# Reading a nanobody interface on a DUF1795 protein

The target was a DUF1795 domain-containing protein from *Roseateles*. Its binding site combined a largely nonpolar face of β-strands with surrounding loops and a neighboring helix.

Target sequence: MAGRLNMLYRYSVNLTPPPADPVVKQGHVYSEFVLDLPPAWQAQAHAGDNTVAFHEPAADAALIVSVDFIESGATDLQALAAEVIARRLAALPAATPGLWQTLQQQVRPHRSGAGLELSFAAELPGEQVALYLGYATPRKLLHFLMLCGPDRAAAVALFNATVPQFQPRLP

Starting binder, a 117-residue nanobody: QVQLVESGGGLVQAGGSLRLSCAASGILSKFLTVAWYRQDPGKQRALVARILFYGRKYYDDSVKGRFTISRDNAKNTVHLQMNSLKPEDTAVYYCNAADPLTGEQYWGQGTQVTVSS

Structure prediction before any mutation:
Amino acid sequence: MAGRLNMLYRYSVNLTPPPADPVVKQGHVYSEFVLDLPPAWQAQAHAGDNTVAFHEPAADAALIVSVDFIESGATDLQALAAEVIARRLAALPAATPGLWQTLQQQVRPHRSGAGLELSFAAELPGEQVALYLGYATPRKLLHFLMLCGPDRAAAVALFNATVPQFQPRLP
Amino acid sequence: QVQLVESGGGLVQAGGSLRLSCAASGILSKFLTVAWYRQDPGKQRALVARILFYGRKYYDDSVKGRFTISRDNAKNTVHLQMNSLKPEDTAVYYCNAADPLTGEQYWGQGTQVTVSS
């Protein structure tokens, strides 16, 4: 069963983003990534300026994609990546504080050379699985967070099928 | 900043019902996870119920089947319907909102629920 999570990480780290096309920059995350979801993903109203969110009702899954800009530029991407993973894990919703169990986490160079790729998998046993893919450059953080039900295999399958629809614009 | 205000607490006889409400200042972000906690004197706050931004709900075992959490995004409010109340439900109840991306939490001031036998 651990091999299914390994398949997720191998799949997620093989994404190569296409070159960015010019897009309108007015406060929307689309200038920083492409996201082309199947129609079963229902967009949520009022997702915020730098955040888009979706619900897939059949799987009872949520997808949150967001951008954090780093105004002064990051000088230690490894330290930043570690802090990002820790903060996102700590922010995961839980029935009681501290019940989420980290299954995996990883930071590694992005294949393009344009920064770091961040990932983790965590679970609230019997209730939820959380799967995260992120990208860190000196100027920005991109976050792709999926919240799923308790079935690890189903969560990994949905994540792996959805990640190719997310194409970050790096650096 | 989000500010939370609870209402609807009070004194009720055992077997009765109360409806707690939590109103947020400004526009409540639809991403926020909202929860109700209770606090007994001398103890840490304990989770009673939680609702995620897409509607998934969680309940402590002691309240399943008696309490219902709900969210009205159009009215910027969250509710806890408390039925079949027992004296052991007596506590201060707090509304909590948490940003699932940043971990930032917001707390109300609390509302007293007292269940007489």

All structures and outcomes here were computed rather than measured, and remain unverified predictions. Numbering is sequential along each chain and follows no antibody scheme.

The nanobody initially used all three binding loops. CDR1 lay near target residues Ala45 to Ala53, CDR2 reached from target Asp60 to Ala94 and Gln128, and CDR3 met target Ile64, Arg88 and Leu145. Each round made substitutions in the template, meaning the best design up to that point, and was judged against it.

## The strand face and its edges

In round 1, with Phe53→Leu in place, predicted binding was far weaker than for the template. This CDR2 ring had rested against target Gln44, Ala53, Ala62 and Ile64. The variant could not be placed reliably, but leucine may have been too small to cover a patch built partly from short alanine side chains.

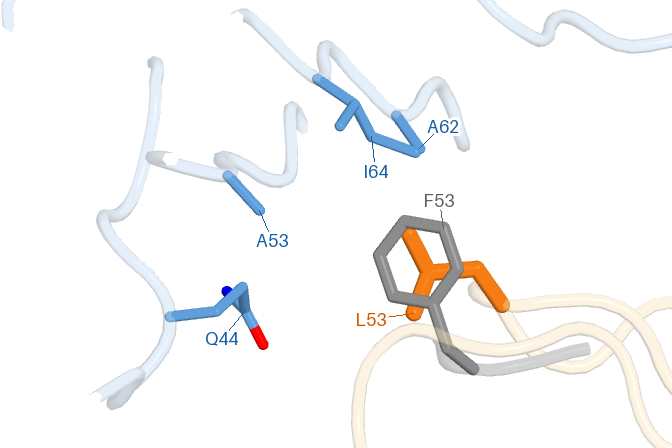
Phe53→Leu, with the old side chain in gray, the new in orange, and target Gln44, Ala53, Ala62 and Ile64 in blue. The close-ups each come from a single predicted structure, whose polar contacts are dashed; the text goes by what most predictions agree on, which may be fewer bonds.

In round 2, computed affinity following Lys30→Gly and Tyr54→Leu turned out much lower. Lys30 in CDR1 had touched target Ala45 and His46, while Tyr54 in CDR2 had covered target His55, Asp60 and Ala62 and hydrogen-bonded to Gln128. No dependable complex emerged, and the loss could not be assigned to either substitution.

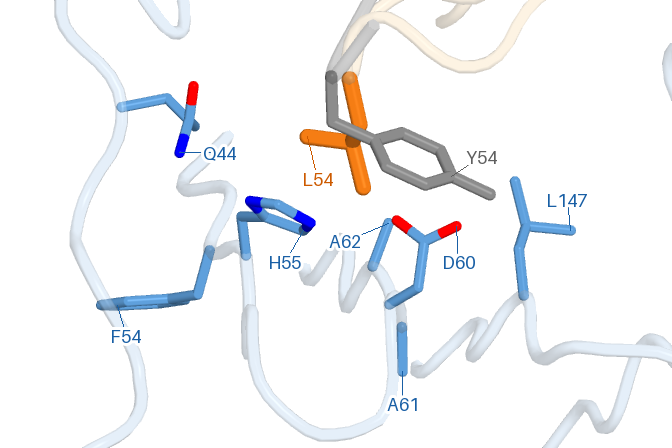
Tyr54→Leu, laid onto the earlier pose, near target His55, Asp60 and Ala62.

Round 3's Phe53→His was predicted to reduce affinity sharply. Histidine kept a flat ring, but a smaller and more polar one, and the binding mode became uncertain. Together with the leucine result, this suggested that the patch around target Ala62 and Ile64 preferred a side chain both broad and nonpolar.

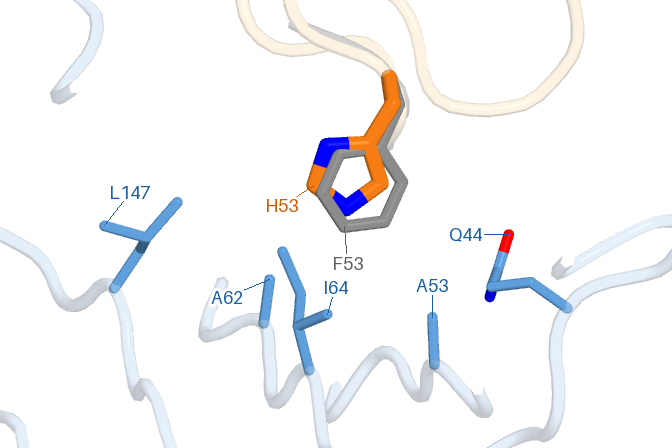
Phe53→His, laid onto the earlier pose, near target Ala53, Ala62 and Ile64.

With Leu101→Phe in round 4, modelled affinity fell. The CDR3 leucine had nestled among target Ile64, Arg88 and Leu145, its backbone hydrogen-bonding to Arg88. The variant had no trustworthy placement; perhaps a rigid ring fitted this space less well than a branched chain.

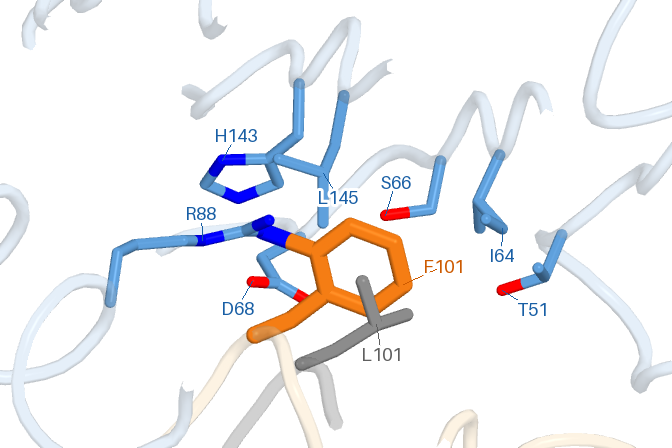
Leu101→Phe among target Ile64, Arg88, His143 and Leu145.

## The flanking loops

In round 5, Tyr58→Gln within CDR2 was predicted to disfavor binding strongly. The tyrosine had only grazed target Glu127 and Gln128, yet its replacement left no convincing complex. Such light contacts did not explain so large a loss.

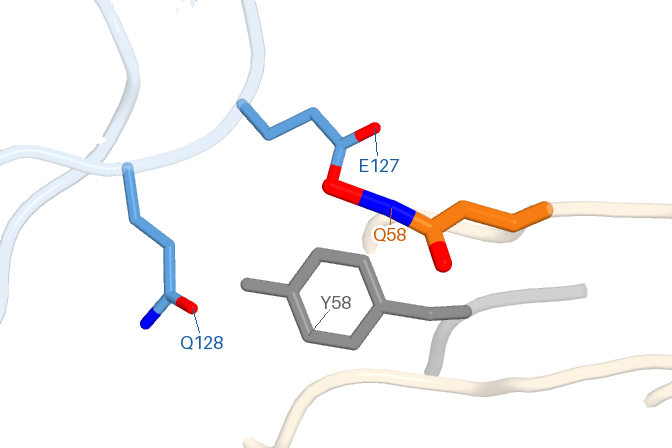
Tyr58→Gln beside target Glu127 and Gln128.

The Phe31→Ser variant of round 6 was expected to engage the target less strongly than the template did. This CDR1 ring had lain across target Ala47, Thr51 and Ala53. Small, polar serine probably could not bury the same surface, although its position remained unresolved.

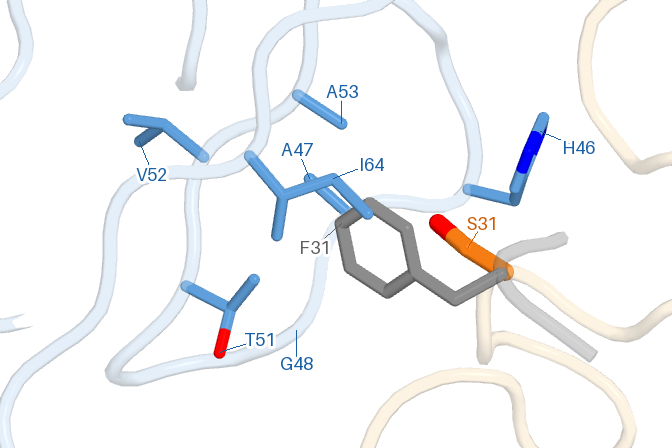
Phe31→Ser near target Ala47, Thr51 and Ala53.

With Arg50→Thr and Tyr58→Glu in round 7, predicted binding was far weaker. Arg50 in CDR2 had hydrogen-bonded to the backbone of target Ala94, and the variant found no reliable pose. The new glutamate might have been repelled by target Glu127, but neutral glutamine had also fared badly there, and threonine's own effect was unknown.

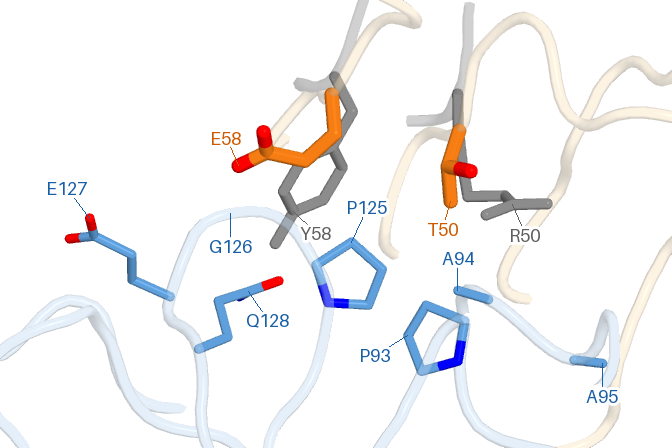
Tyr58→Glu and Arg50→Thr near target Pro93, Ala94, Pro125 and Glu127.

In round 8, computed affinity after Lys30→Arg and Arg56→Phe came out much lower. Binder Arg56 had formed a salt bridge with target Asp60, hydrogen-bonded to the Glu127 backbone and leaned on Gln128. A phenylalanine side chain can make neither polar bond, whereas the change at position 30 conserved charge. Losing Arg56 was therefore the likelier cause, though the paired changes and uncertain structure left this unproven.

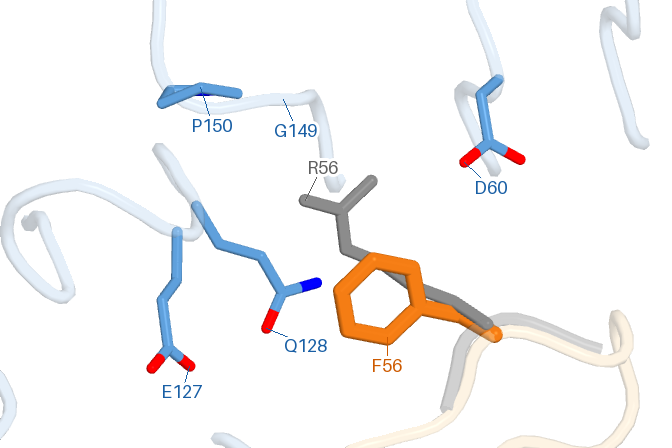
Arg56→Phe, laid onto the earlier pose, near target Asp60, Glu127 and Gln128.

Tyr58→Pro, in round 9, was predicted to cut affinity severely. The ring beside target Glu127 and Gln128 was again removed, and again no clear binding mode remained. Proline may also have distorted the backbone, but the shared loss of tyrosine was the simpler explanation. The starting design was still the template.

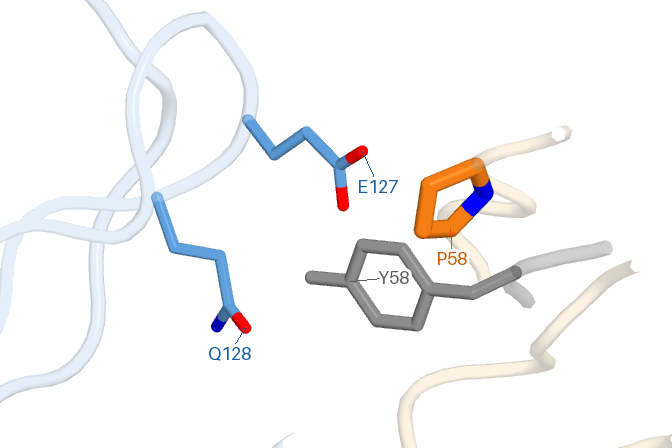
Tyr58→Pro beside target Glu127 and Gln128.

## Around target Pro93, Pro125 and Arg88

With Arg50→Leu in round 10, predicted affinity rose greatly. Arginine's hydrogen bond to target Ala94 gave way to leucine packing against target Pro93 and Pro125. Proline rings offer nonpolar surface, which plausibly suited a compact hydrocarbon better than a long, charged chain.

The nanobody also shifted, bringing more of its framework into play. Binder Tyr37 now hydrogen-bonded to the target's Ala94 backbone and touched its Pro97, while binder Gln44 met target Thr96. In exchange, binder Phe31 left target Ala47 and Thr51, and binder Tyr54 lost its bond to target Gln128. This variant became the template.

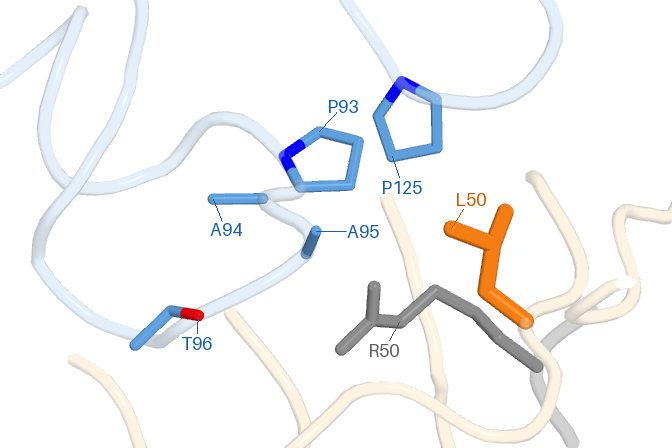
Arg50→Leu among target Pro93, Ala94, Thr96 and Pro125.

In round 11, Tyr58→Arg heavily disfavored modelled binding. In the shifted pose, the tyrosine had rested on target Pro125 and Gly126; arginine met Leu124 instead. Binder Leu52 and Leu101 gained contact with target Pro93 and Arg88, respectively, but the new contacts of binder Tyr37 and Gln44 disappeared. The ring may have helped hold the nanobody at a favorable angle.

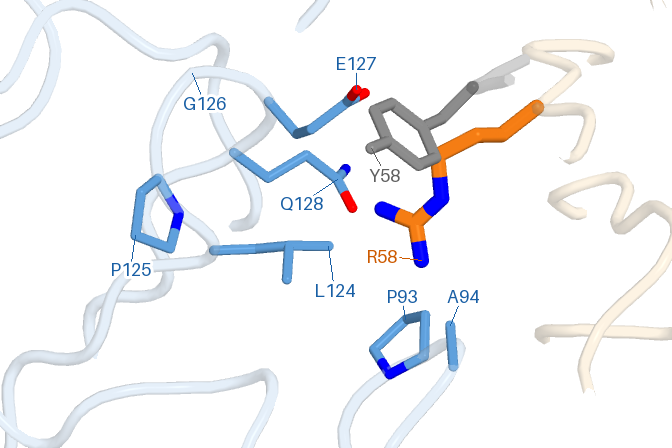
Tyr58→Arg near target Leu124, Pro125 and Gly126.

Round 12's variant, carrying Leu32→Phe and Gly103→Arg, was predicted to engage the target far less strongly. Binder Leu32 had touched target Ile64 and Leu147, whereas phenylalanine found no steady partner. Binder Gly103 had only brushed target Arg87 and Ala91; arginine formed a salt bridge with target Asp68 but brought positive charge close to Arg87 and Arg88, pressing on the latter.

The pose moved, and although binder Leu50 picked up target Ala94, the framework contacts of Tyr37 and Gln44 were lost. Poorer packing, charge repulsion or both could have outweighed the salt bridge.

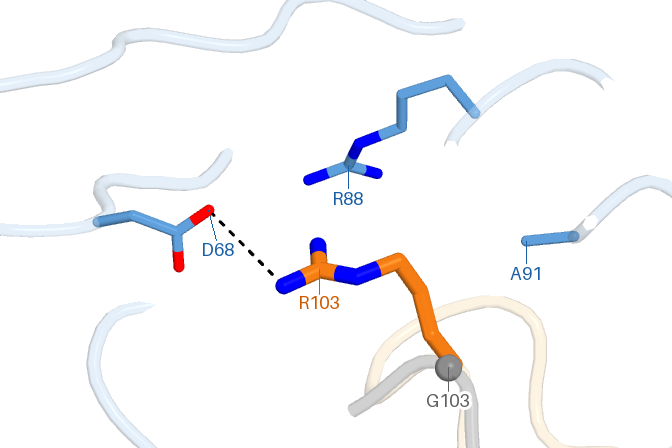
Gly103→Arg, with the old binder laid onto the new pose, near target Asp68, Arg88 and Ala91.

## From target Asp60 to Leu145

With Tyr54→Asp in round 13, predicted binding was about the same as for the template, which was retained. Aspartate kept contact with target Ala62 but gave up His55 and a hydrogen bond to the Asp60 backbone. Binder Phe53 also left target Ala53. CDR1 may have compensated, as its Lys30 reached target His46 and its Phe31 reached target Ala53 and Ile64. In this pose, a ring at position 54 appeared dispensable.

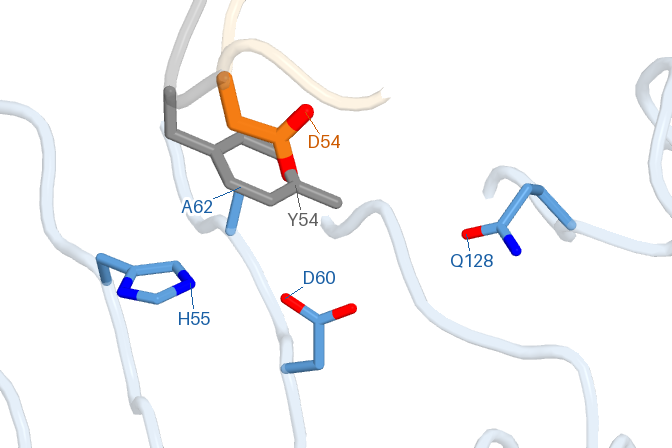
Tyr54→Asp near target His55, Asp60, Ala62 and Gln128.

In round 14, computed affinity following Leu52→Arg was lower. The CDR2 leucine had lain against target Leu147. Arginine formed a salt bridge with target Asp60 and hydrogen bonds to the Cys148 and Gly149 backbones, but the nanobody moved. Binder Tyr58 gained target Glu127, while framework residues Tyr37, Gln44 and Arg45 lost their packing along target Thr96 and Pro97. The new polar bonds apparently did not repay that cost.

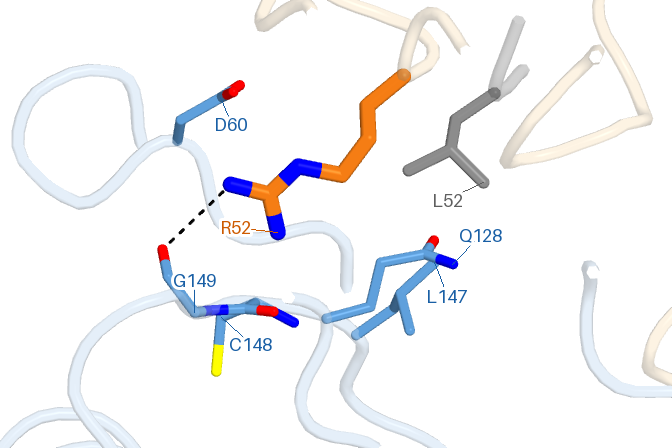
Leu52→Arg near target Asp60, Leu147, Cys148 and Gly149.

Tyr54→Phe and Pro100→Ile, made together in round 15, were predicted to enhance affinity. Phenylalanine gave up the hydrogen bond to the target's Asp60 backbone but sat against its His55, Asp60 and Ala62. In CDR3, proline's backbone bond to target Arg88 was replaced by isoleucine packing against target Leu92 and Leu145. Better nonpolar burial was a reasonable explanation, though neither substitution was tested alone. Both joined Leu50 in the template.

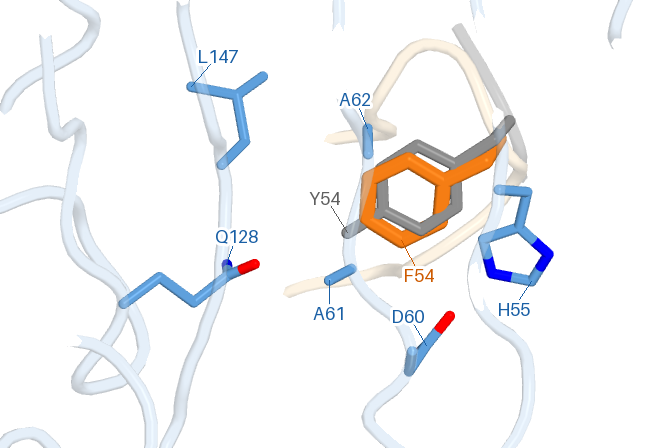
Tyr54→Phe near target His55, Asp60 and Ala62.

With Leu32→Trp and Ile100→Ser in round 16, expected affinity dropped. Tryptophan touched target Ile64 as leucine had, while serine lost target Leu92 and Leu145 and scarcely reached Arg88. Binder Phe54 also traded target Asp60 for the target's own Gln44 and Phe54. Lost packing at position 100 could account for the drop, but so might tryptophan's bulk.

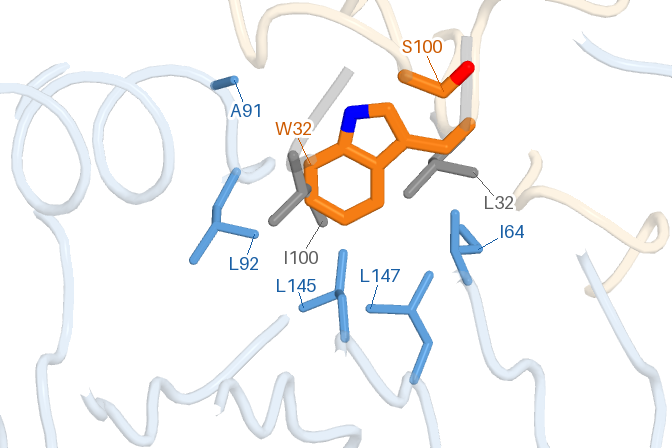
Ile100→Ser and Leu32→Trp, with the old binder laid onto the new pose, near target Ile64, Leu92 and Leu145.

## The target's Pro93 and His46 loops

In round 17, the reversion Leu50→Arg was predicted to disfavor binding greatly. It removed the leucine lying against target Pro93 and Pro125, and the complex could no longer be modelled with confidence. Mirroring round 10, this indicated that leucine still mattered with Phe54 and Ile100 in the binder.

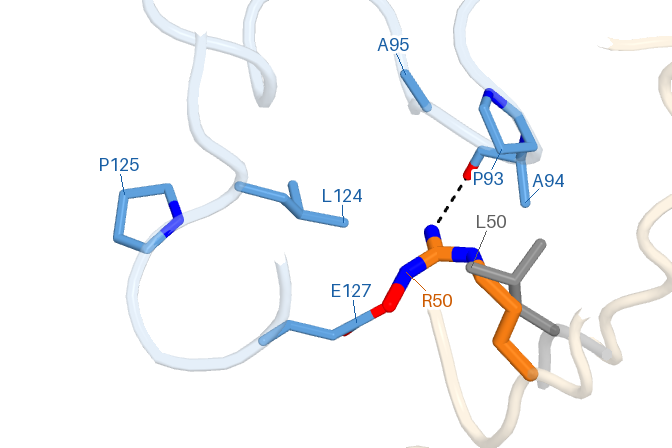
Leu50→Arg among target Pro93, Ala94 and Pro125.

The Lys30→Arg variant of round 18 was predicted to engage the target about as strongly as the template did, and was not carried forward. Lysine had only skimmed target His46 and Ala47; arginine lay against His46 and hydrogen-bonded to its backbone. At the interface edge, such a bond may merely replace one with water. This also pointed toward Arg56→Phe as the problem in round 8, albeit on a different template.

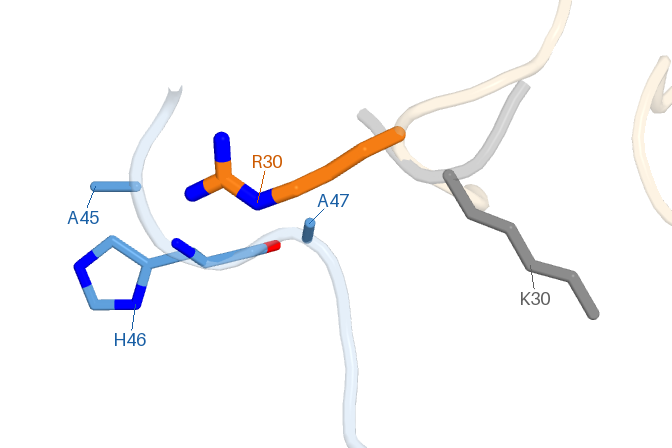
Lys30→Arg beside target Ala45, His46 and Ala47.

## The whole interface

The best design overall carried Arg50→Leu, Tyr54→Phe and Pro100→Ile. Its predicted binding was far better than the starting nanobody's, with moderate confidence in the modelled interface.

Final sequence: QVQLVESGGGLVQAGGSLRLSCAASGILSKFLTVAWYRQDPGKQRALVALILFFGRKYYDDSVKGRFTISRDNAKNTVHLQMNSLKPEDTAVYYCNAADILTGEQYWGQGTQVTVSS

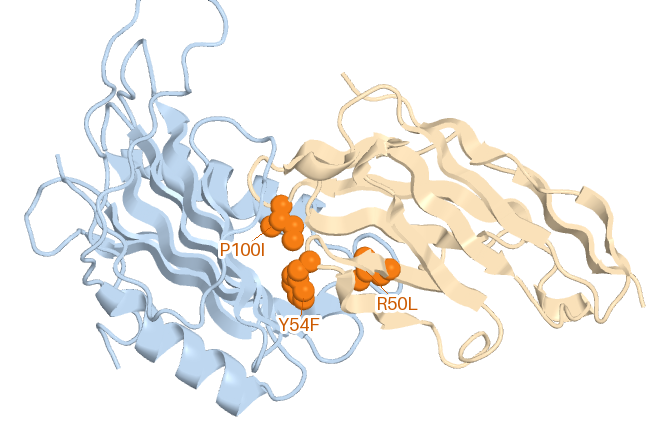
The final complex, with the target in pale blue, the binder in pale orange and the side chains that differ from the start as orange spheres.

The predictions favored, above all, a binder seated against the target's proline-bearing loops. That meant nonpolar leucine at position 50 against target Pro93 and Pro125, and tyrosine at 58 over target Pro125 and Gly126. Framework residues Tyr37, Gln44, Arg45, Leu47 and Trp107 lined the target from Ala94 to Pro97, although none was varied.

Toward the strand face, the predictions favored branched nonpolar side chains at binder positions 32, 100 and 101, covering target Ile64, Leu92 and Leu145; only 101 was tested alone. They also supported keeping binder Arg56 opposite target Asp60. Binder Phe53 mattered in the starting pose, though it ended beside target His46 and was not retested. Position 54 accommodated aspartate as well as aromatic rings, and position 30 took lysine or arginine.

The changes to avoid, by these predictions, were arginine at binder position 50 or 52, replacement of Tyr58, a smaller side chain at 53, phenylalanine at 101, and new salt bridges gained at the expense of the framework's hold on the target.